# Nanobody mutations against an HTH asnC-type domain-containing protein

Target, HTH asnC-type domain-containing protein: MSQKLDEIDRKIIEALQKDARTPFTEIGKELGISDATVHFRVKKMIKAGAIKKYTVVVDKGVYESQVFCYMLIKVKHGKIDEISKQLVAMERVNMVQEVHGSNDIVIKIGATNLEELRNTIAMIQENSNITTSEYLTILKTWKE

Starting nanobody, numbered sequentially along the chain: EVQLVESGGGLVQAGGSLRLSCVASGIDEFYDSIAWYRQPPGNERDWVATIKDEEIYYADSVKGRFTVSRDNAKNTLYLQMNSLEPEDTATYYCWDDYYGIWGQGTLVTVSS

Modelled complex:
């Protein structure tokens, strides 16, 4: 736990960020180390939480949620953590943030159409710890 | 076509245990996130627990007493309920997040 990422670790991460399927033998050749060393370092980084997960980026024209909504939520006193756990587990909830202000939680919902969005909102409201909610359907994103 | 059927509910004394099952039909396996909810008599439906991939999330009121598991070969989600209390009395529902469907519910009554 006292060890930090060294230069070799960082270069391994850079190679995997470019192509997560890059063979460890290829990474090792580039860095002048054995594939066994690469494997050990990757395993250590995963165990320590420095590498969290592997994922894919897909063509938006083939696979993309088409409607988005922010939902502003007030919850019963002391229930923010519980609601947040429920929301994190929901497939169509893309963002869960605890906030300070007139609301307690802000989420972003992504759905393929308005009916699916409506059903997701109704599903979230199936929690008695939510006292009020407001919905902000995103009409256009000018900058991300 | 896709249906969820809960079972295993009944009358049990406080401190007792029950195991609920949710069987999916019309699919080969649970696809993504599956959850348990409950509706106490005269109240709104509340979240109990969710299993998503390998992560399991529990409501505070059931954590440490309830355990979720699933058997993908049988398309079945389980809820093991231990140390039951009268406030656990509710109709328990299974929810499939991918299909957006509820089961019919199974009644659990915990007597004092």
């Amino acid at each position: 736990m006292s060890q930090k990422l060294d230069e070799i670790d960082r270069k391994i991460i850079e190679a995997l960020q470019k192509d997560a399927r890059t063979p460890f033998t290829e990474i090792g050749k580039e860095l002048g180390i054995s594939d066994a060393t690469v494997h050990f370092r990757v395993k250590k980084m995963i165990k320590a939480g420095a590498i969290k997960k592997y994922t894919v980026v897909v063509d938006k024209g083939v696979y993309e949620s088409q409607v988005f909504c922010y939902m502003l939520i007030k919850v019963k006193h002391g229930k923010i953590d519980e609601i947040s756990k429920q929301l994190v587990a929901m497939e169509r909830v893309n963002m869960v943030q605890e906030v300070h202000g007139s609301n307690d939680i802000v989420i972003k919902i992504g759905a393929t159409n308005l009916e699916e969005l409506r059903n997701t909102i109704a599903m979230i409201q199936e929690n008695s710890n939510i006292t009020t909610s407001e919905y902000l359907t995103i009409l256009k994103t000018w900058k991300e | 076509e896709v249906q969820l059927v809960e079972s295993g509910g009944g009358l049990v004394q406080a401190g007792g245990s029950l195991r609920l099952s949710c069987v999916a039909s019309g699919i080969d396996e649970f696809y993504d996130s599956i959850a348990w909810y409950r509706q106490p008599p005269g109240n709104e439906r509340d979240w109990v627990a969710t299993i998503k991939d390998e992560e399991i999330y529990y409501a505070d009121s059931v954590k440490g007493r309830f355990t979720v598991s699933r058997d993908n070969a049988k398309n079945t989600l389980y809820l093991q309920m231990n140390s039951l209390e009268p406030e656990d009395t509710a109709t328990y529902y299974c929810w499939d997040d991918y299909y957006g469907i509820w089961g019919q519910g199974t009644l659990v009554t915990v007597s004092s």

All structures and changes in binding described here are computed predictions, unconfirmed by measurement.

## K52V

The K52V candidate, set against the starting nanobody as template, is a much weaker predicted binder. In the template, K52 of CDR2 rests against target A89 and forms a salt bridge with target E91. Valine has neither the charge nor the reach for that pairing, which may explain the loss, although the candidate cannot be placed reliably on the target.

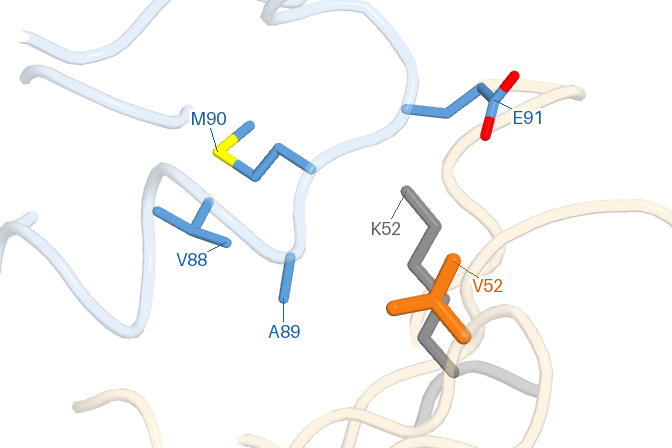
K52V near target V88, A89, M90 and E91, with the old side chain in gray, the new one in orange and target residues in blue. Dashes in these pictures mark polar contacts in a single prediction; a bond that most other predictions lack is treated as absent in the text.

## K52R

K52R is a predicted loss for binding, and no dependable binding mode emerges. Arginine keeps the positive charge and costs less than valine, suggesting that charge helps. Its broader guanidinium group may fit beside target A89 and E91 less well than lysine's amine.

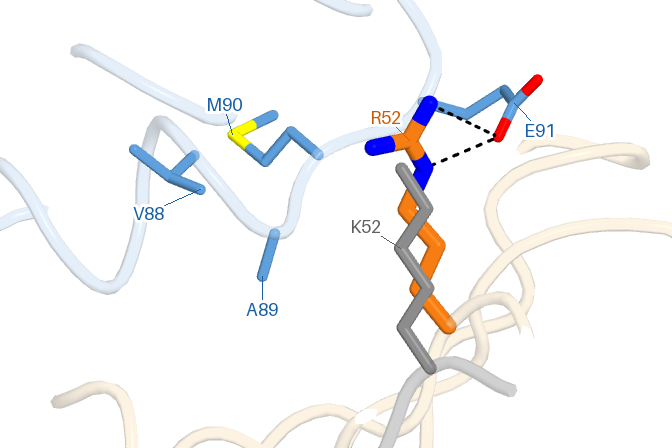
K52R beside target residues V88 through E91.

## A59W/D97H

According to the structural model, A59W/D97H sharply decreases binding. In the template, A59 of CDR2 lies against target E82. D97 of CDR3 hydrogen-bonds to the backbone of target E91 and holds target R92 through both a salt bridge and a backbone hydrogen bond. The candidate's placement is uncertain. Tryptophan may crowd a small site and histidine removes a negative charge, but their effects cannot be separated.

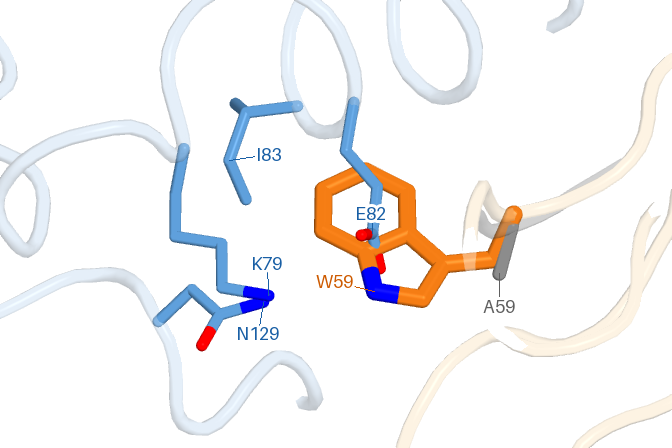
A59W overlaid on the template's pose, with target K79, E82, I83 and N129.

## D97G/Y98F

For D97G/Y98F, the predicted strength of binding shrinks greatly, and the complex is too uncertain to interpret. Glycine removes the carboxylate that engages target E91 and R92 and may loosen CDR3. Binder Y98 only grazes target R92, so losing its hydroxyl seems the less likely cause, though neither mutation is tested alone.

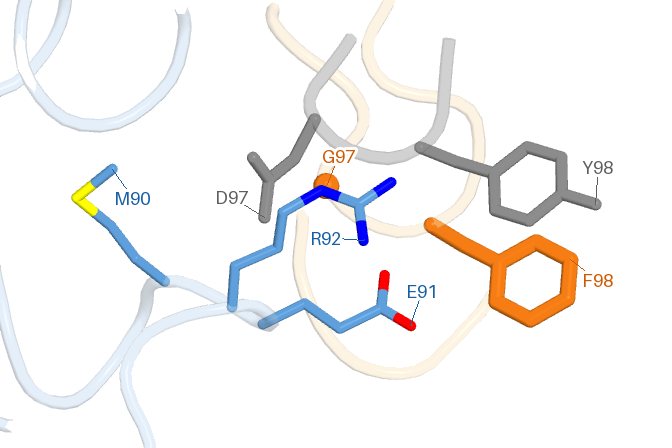
D97G/Y98F with target M90, E91 and R92.

## K52W/A59H

With K52W/A59H, modelled binding gets far worse. The pair removes the lysine's salt bridge to target E91 and puts rings at two CDR2 positions that face target A89 and E82. Lost charge and added bulk are both plausible causes, but there is no trustworthy pose to distinguish them. The starting nanobody remains the template.

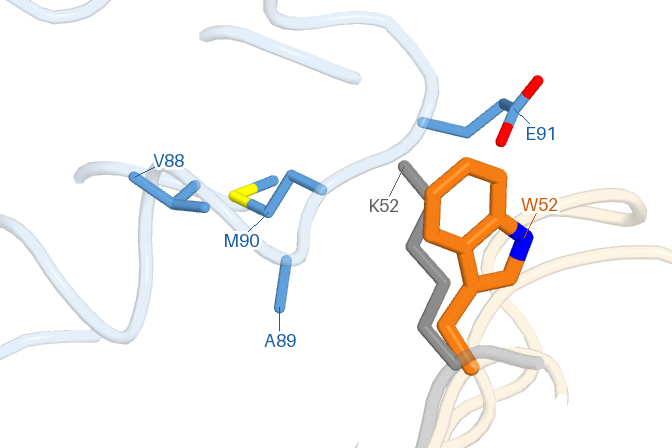
K52W overlaid on the template's pose, with target V88 through E91.

## D32R

Compared with the template, D32R is a stronger predicted binder. D32 in CDR1 holds a negative charge close to the equally negative target E91. Arginine makes only a glancing contact with that glutamate here, so the gain probably comes from exchanging repulsion for attraction. Binder D97 also gains contact with target M90. D32R joins the template.

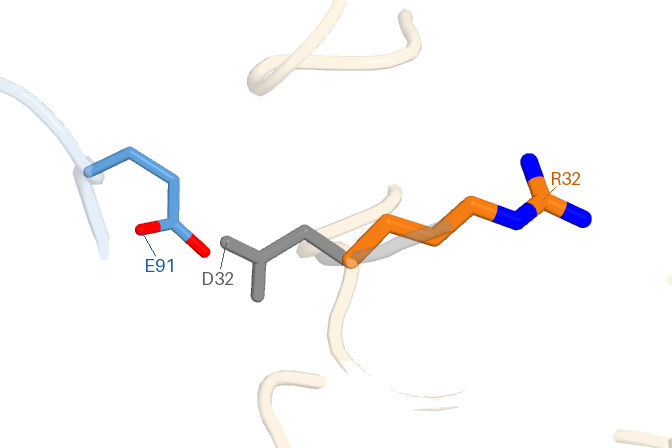
D32R next to target E91.

## Y98P

Y98P is roughly binding-neutral in the prediction. In the current template, this CDR3 residue makes a backbone hydrogen bond to target R92. Proline keeps that bond and leans on target E91, suggesting that the main chain matters more here than the aromatic ring. The template keeps Y98.

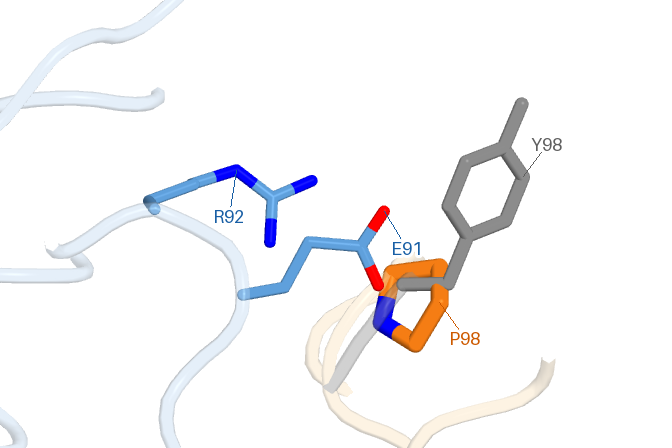
Y98P with target E91 and R92.

## D97R

In the structural model, D97R greatly decreases binding. The template's aspartate nestles against target M90 and E91 and hydrogen-bonds to the E91 backbone. Arginine yields no reliable pose. Its side chain cannot accept that hydrogen bond, and it probably brings unwelcome length and positive charge close to target R92.

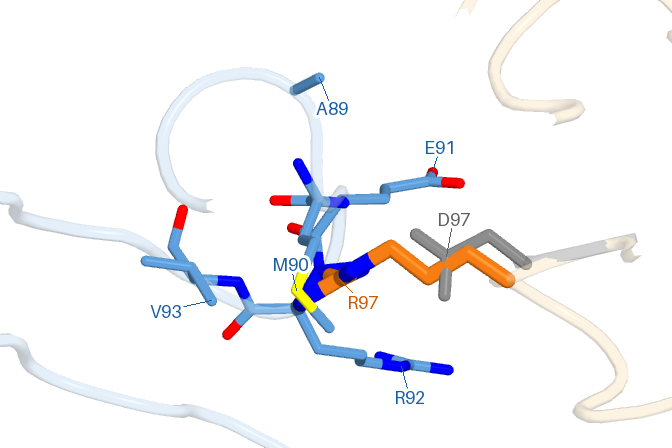
D97R beside target residues A89 through V93.

## F30S

For F30S, the computed strength of binding persists at about the same level. Neither phenylalanine nor serine at this CDR1 position keeps a steady contact with the target, which is consistent with so large a change in size being tolerated. The mutation is not carried forward.

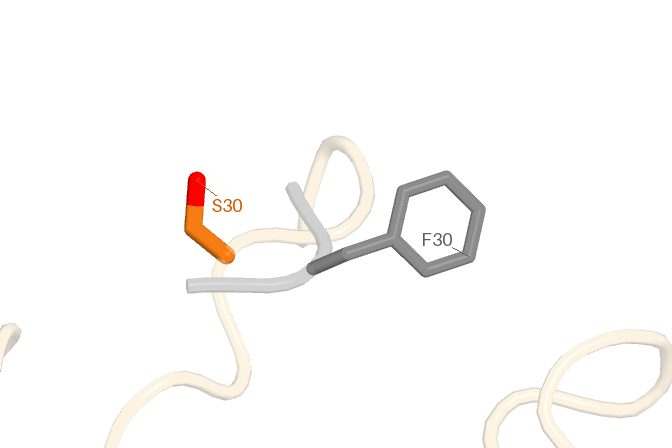
F30S, with the template overlaid on the candidate's pose and no target residue near enough to draw.

## Y31G/G100F

When it comes to Y31G/G100F, predicted binding gets better. Position 31 in CDR1 has no lasting target contact before or after. In CDR3, a glycine with no stable contact gives way to a ring that lies against target R92, E116 and N119, while binder Y98 gains contact with target E91. The added packing is a plausible explanation, but Y31G could also contribute through loop shape. Both mutations enter the template.

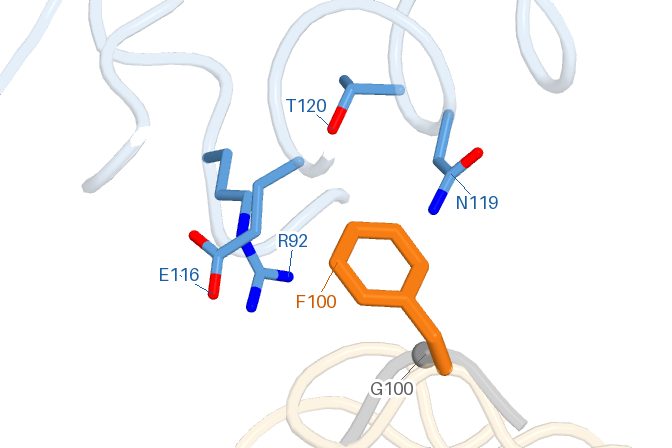
G100F among target R92, E116, N119 and T120.

## D97Y

The D97Y candidate is expected to be a far weaker binder than the template. Tyrosine retains contact with target M90 and the backbone hydrogen bond to target R92, but loses both the packing and the hydrogen bond at target E91. Binder D60 also stops packing against target E82. A large ring seems a poor substitute for a compact carboxylate against this target loop.

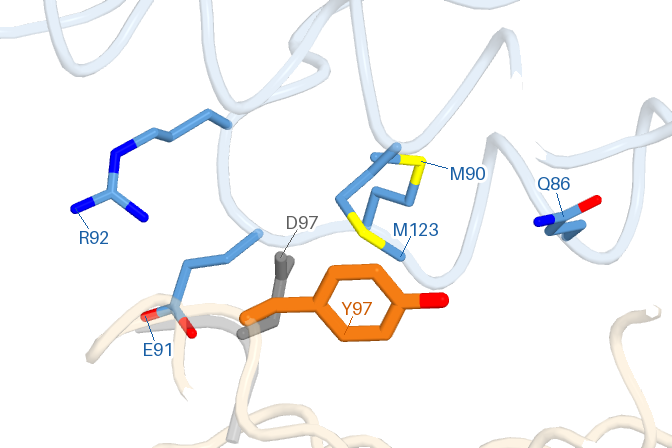
D97Y with target Q86, M90, E91, R92 and M123.

## D97N

D97N is a loss for computed binding, though a smaller one than D97Y. Asparagine is nearly the size of aspartate, yet it preserves only the backbone hydrogen bond to target R92. Shape alone therefore appears insufficient. The charged carboxylate is probably a better acceptor for the target E91 backbone and a better neighbour for R92, and D97 stays.

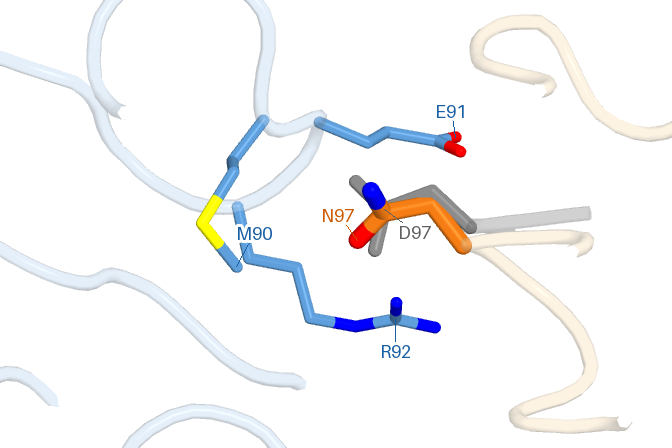
D97N beside target M90, E91 and R92.

## F100S

According to the model, F100S leaves binding essentially unaffected. Serine gives up the ring's packing against target R92, E116 and N119 and hydrogen-bonds to R92 instead. In the framework, R45 gains a salt bridge to target E126 and D46 a hydrogen bond to target S128. These polar contacts may offset the lost packing, so position 100 does not appear to require a ring. The template retains F100.

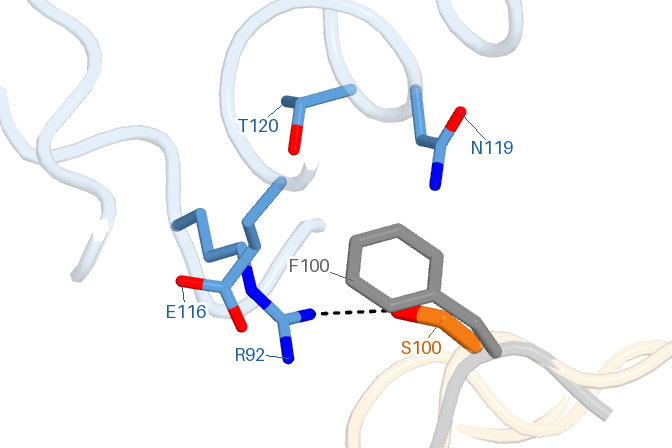
F100S among target R92, E116, N119 and T120.

## T50S

For T50S, predicted binding strength holds about steady. T50 in CDR2 sits against target A89, and serine, lacking the methyl group, only brushes it. Binder D97 meanwhile regains a salt bridge with target R92. The methyl contact seems either minor or compensated, and the template is unchanged.

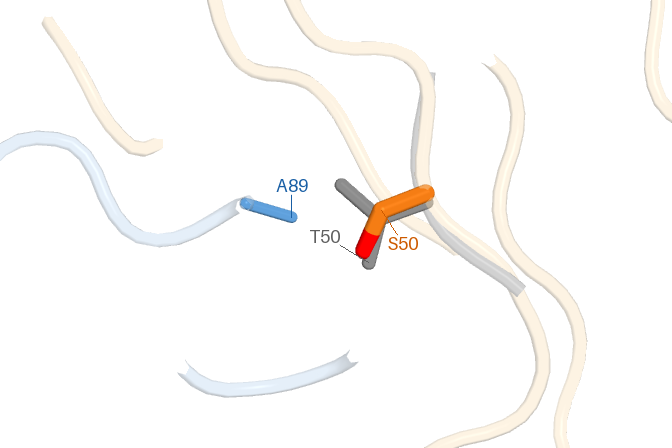
T50S next to target A89.

## W95L

With W95L, modelled binding stays about where it was. W95 in CDR3 presses against target M123, which the smaller leucine hardly reaches. Binder F100 picks up contact with that methionine and D97 forms a salt bridge to target R92, while binder Y57 loses contact with target K85. The interface appears to absorb the change by redistributing contacts. W95 is kept.

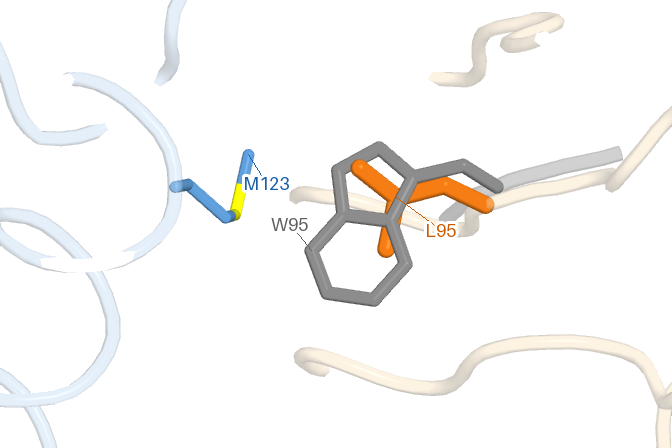
W95L next to target M123.

## T50A/D97R

Set against the template, T50A/D97R is a much weaker predicted binder, with no credible docked arrangement. Alanine trims the side chain facing target A89, and arginine replaces the carboxylate facing target M90 to R92. D97R alone is severely damaging in an earlier template, so it probably suffices to explain this result. The effect of T50A remains unknown.

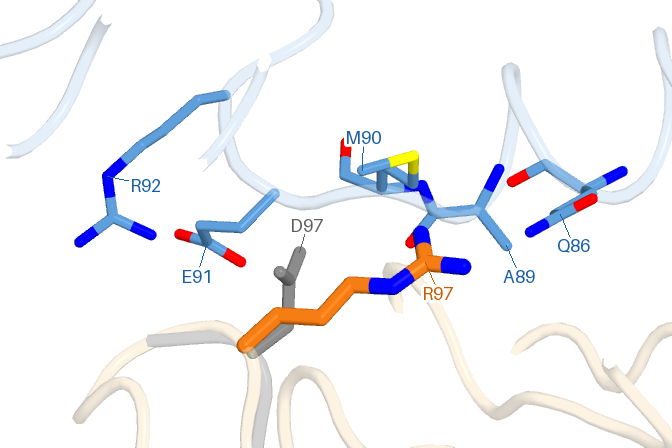
D97R overlaid on the template's pose, with target Q86 and A89 through R92.

## E54D

E54D is a predicted gain for binding. It shortens a CDR2 side chain by one methylene while keeping the negative charge. Neither residue touches the target consistently, so the contacts do not explain the improvement. E54D is carried into the template.

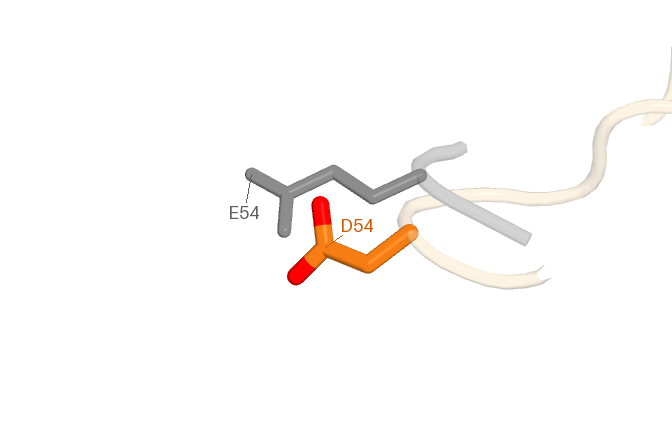
E54D, with no target residue close enough to show.

## Y57R

In the model, Y57R strongly decreases binding. Y57 in CDR2 lies across target K85, V88 and A89, and arginine keeps the first two contacts but loses A89. The flat ring probably covers this largely nonpolar patch of helix better, and a positive charge near target K85 may add repulsion. The template keeps Y57.

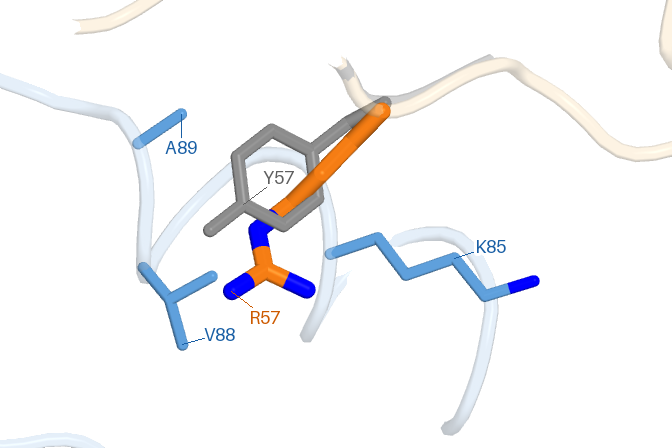
Y57R against target K85, V88 and A89.

## Y31G/D32R/E54D/G100F

The best design overall carries Y31G/D32R/E54D/G100F. It is predicted to bind far better than the starting nanobody, with moderate confidence in the modelled interface.

Final sequence: EVQLVESGGGLVQAGGSLRLSCVASGIDEFGRSIAWYRQPPGNERDWVATIKDDEIYYADSVKGRFTVSRDNAKNTLYLQMNSLEPEDTATYYCWDDYYFIWGQGTLVTVSS

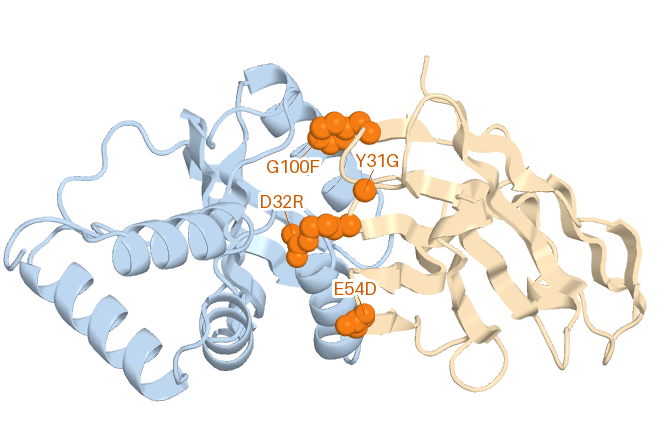
The final complex, with the target in pale blue, the binder in pale orange and the mutated side chains as orange spheres.

## What the target wants from a binder

The predictions favor a close polar match to the target's M90–R92 loop. Binder position 97 does best as aspartate, a short, charged acceptor for the target E91 backbone, and every candidate that replaces it fares worse. Near the E91 side chain, positive charge is favored: binder R32 forms the salt bridge in the final model. Position 52 prefers lysine to valine or arginine in the starting design, although its final contact is with target A89 alone.

Along the target's E82–A89 helix, the predictions favor tyrosine over arginine at binder position 57. Binder W47, T50, A59 and D60 also pack along this stretch, while S33 and Y37 supply hydrogen bonds. Target M123 is covered by binder Y37, W95 and W102. The framework contacts and S33 are untested by mutation.

There is room for variation, since F30S, T50S, W95L, Y98P and F100S each leave predicted binding about the same. The predictions argue against an acid at binder position 32, arginine at 57, and giving up either K52 or D97. Large rings at 59 also warrant caution, though they appear only alongside other suspect mutations.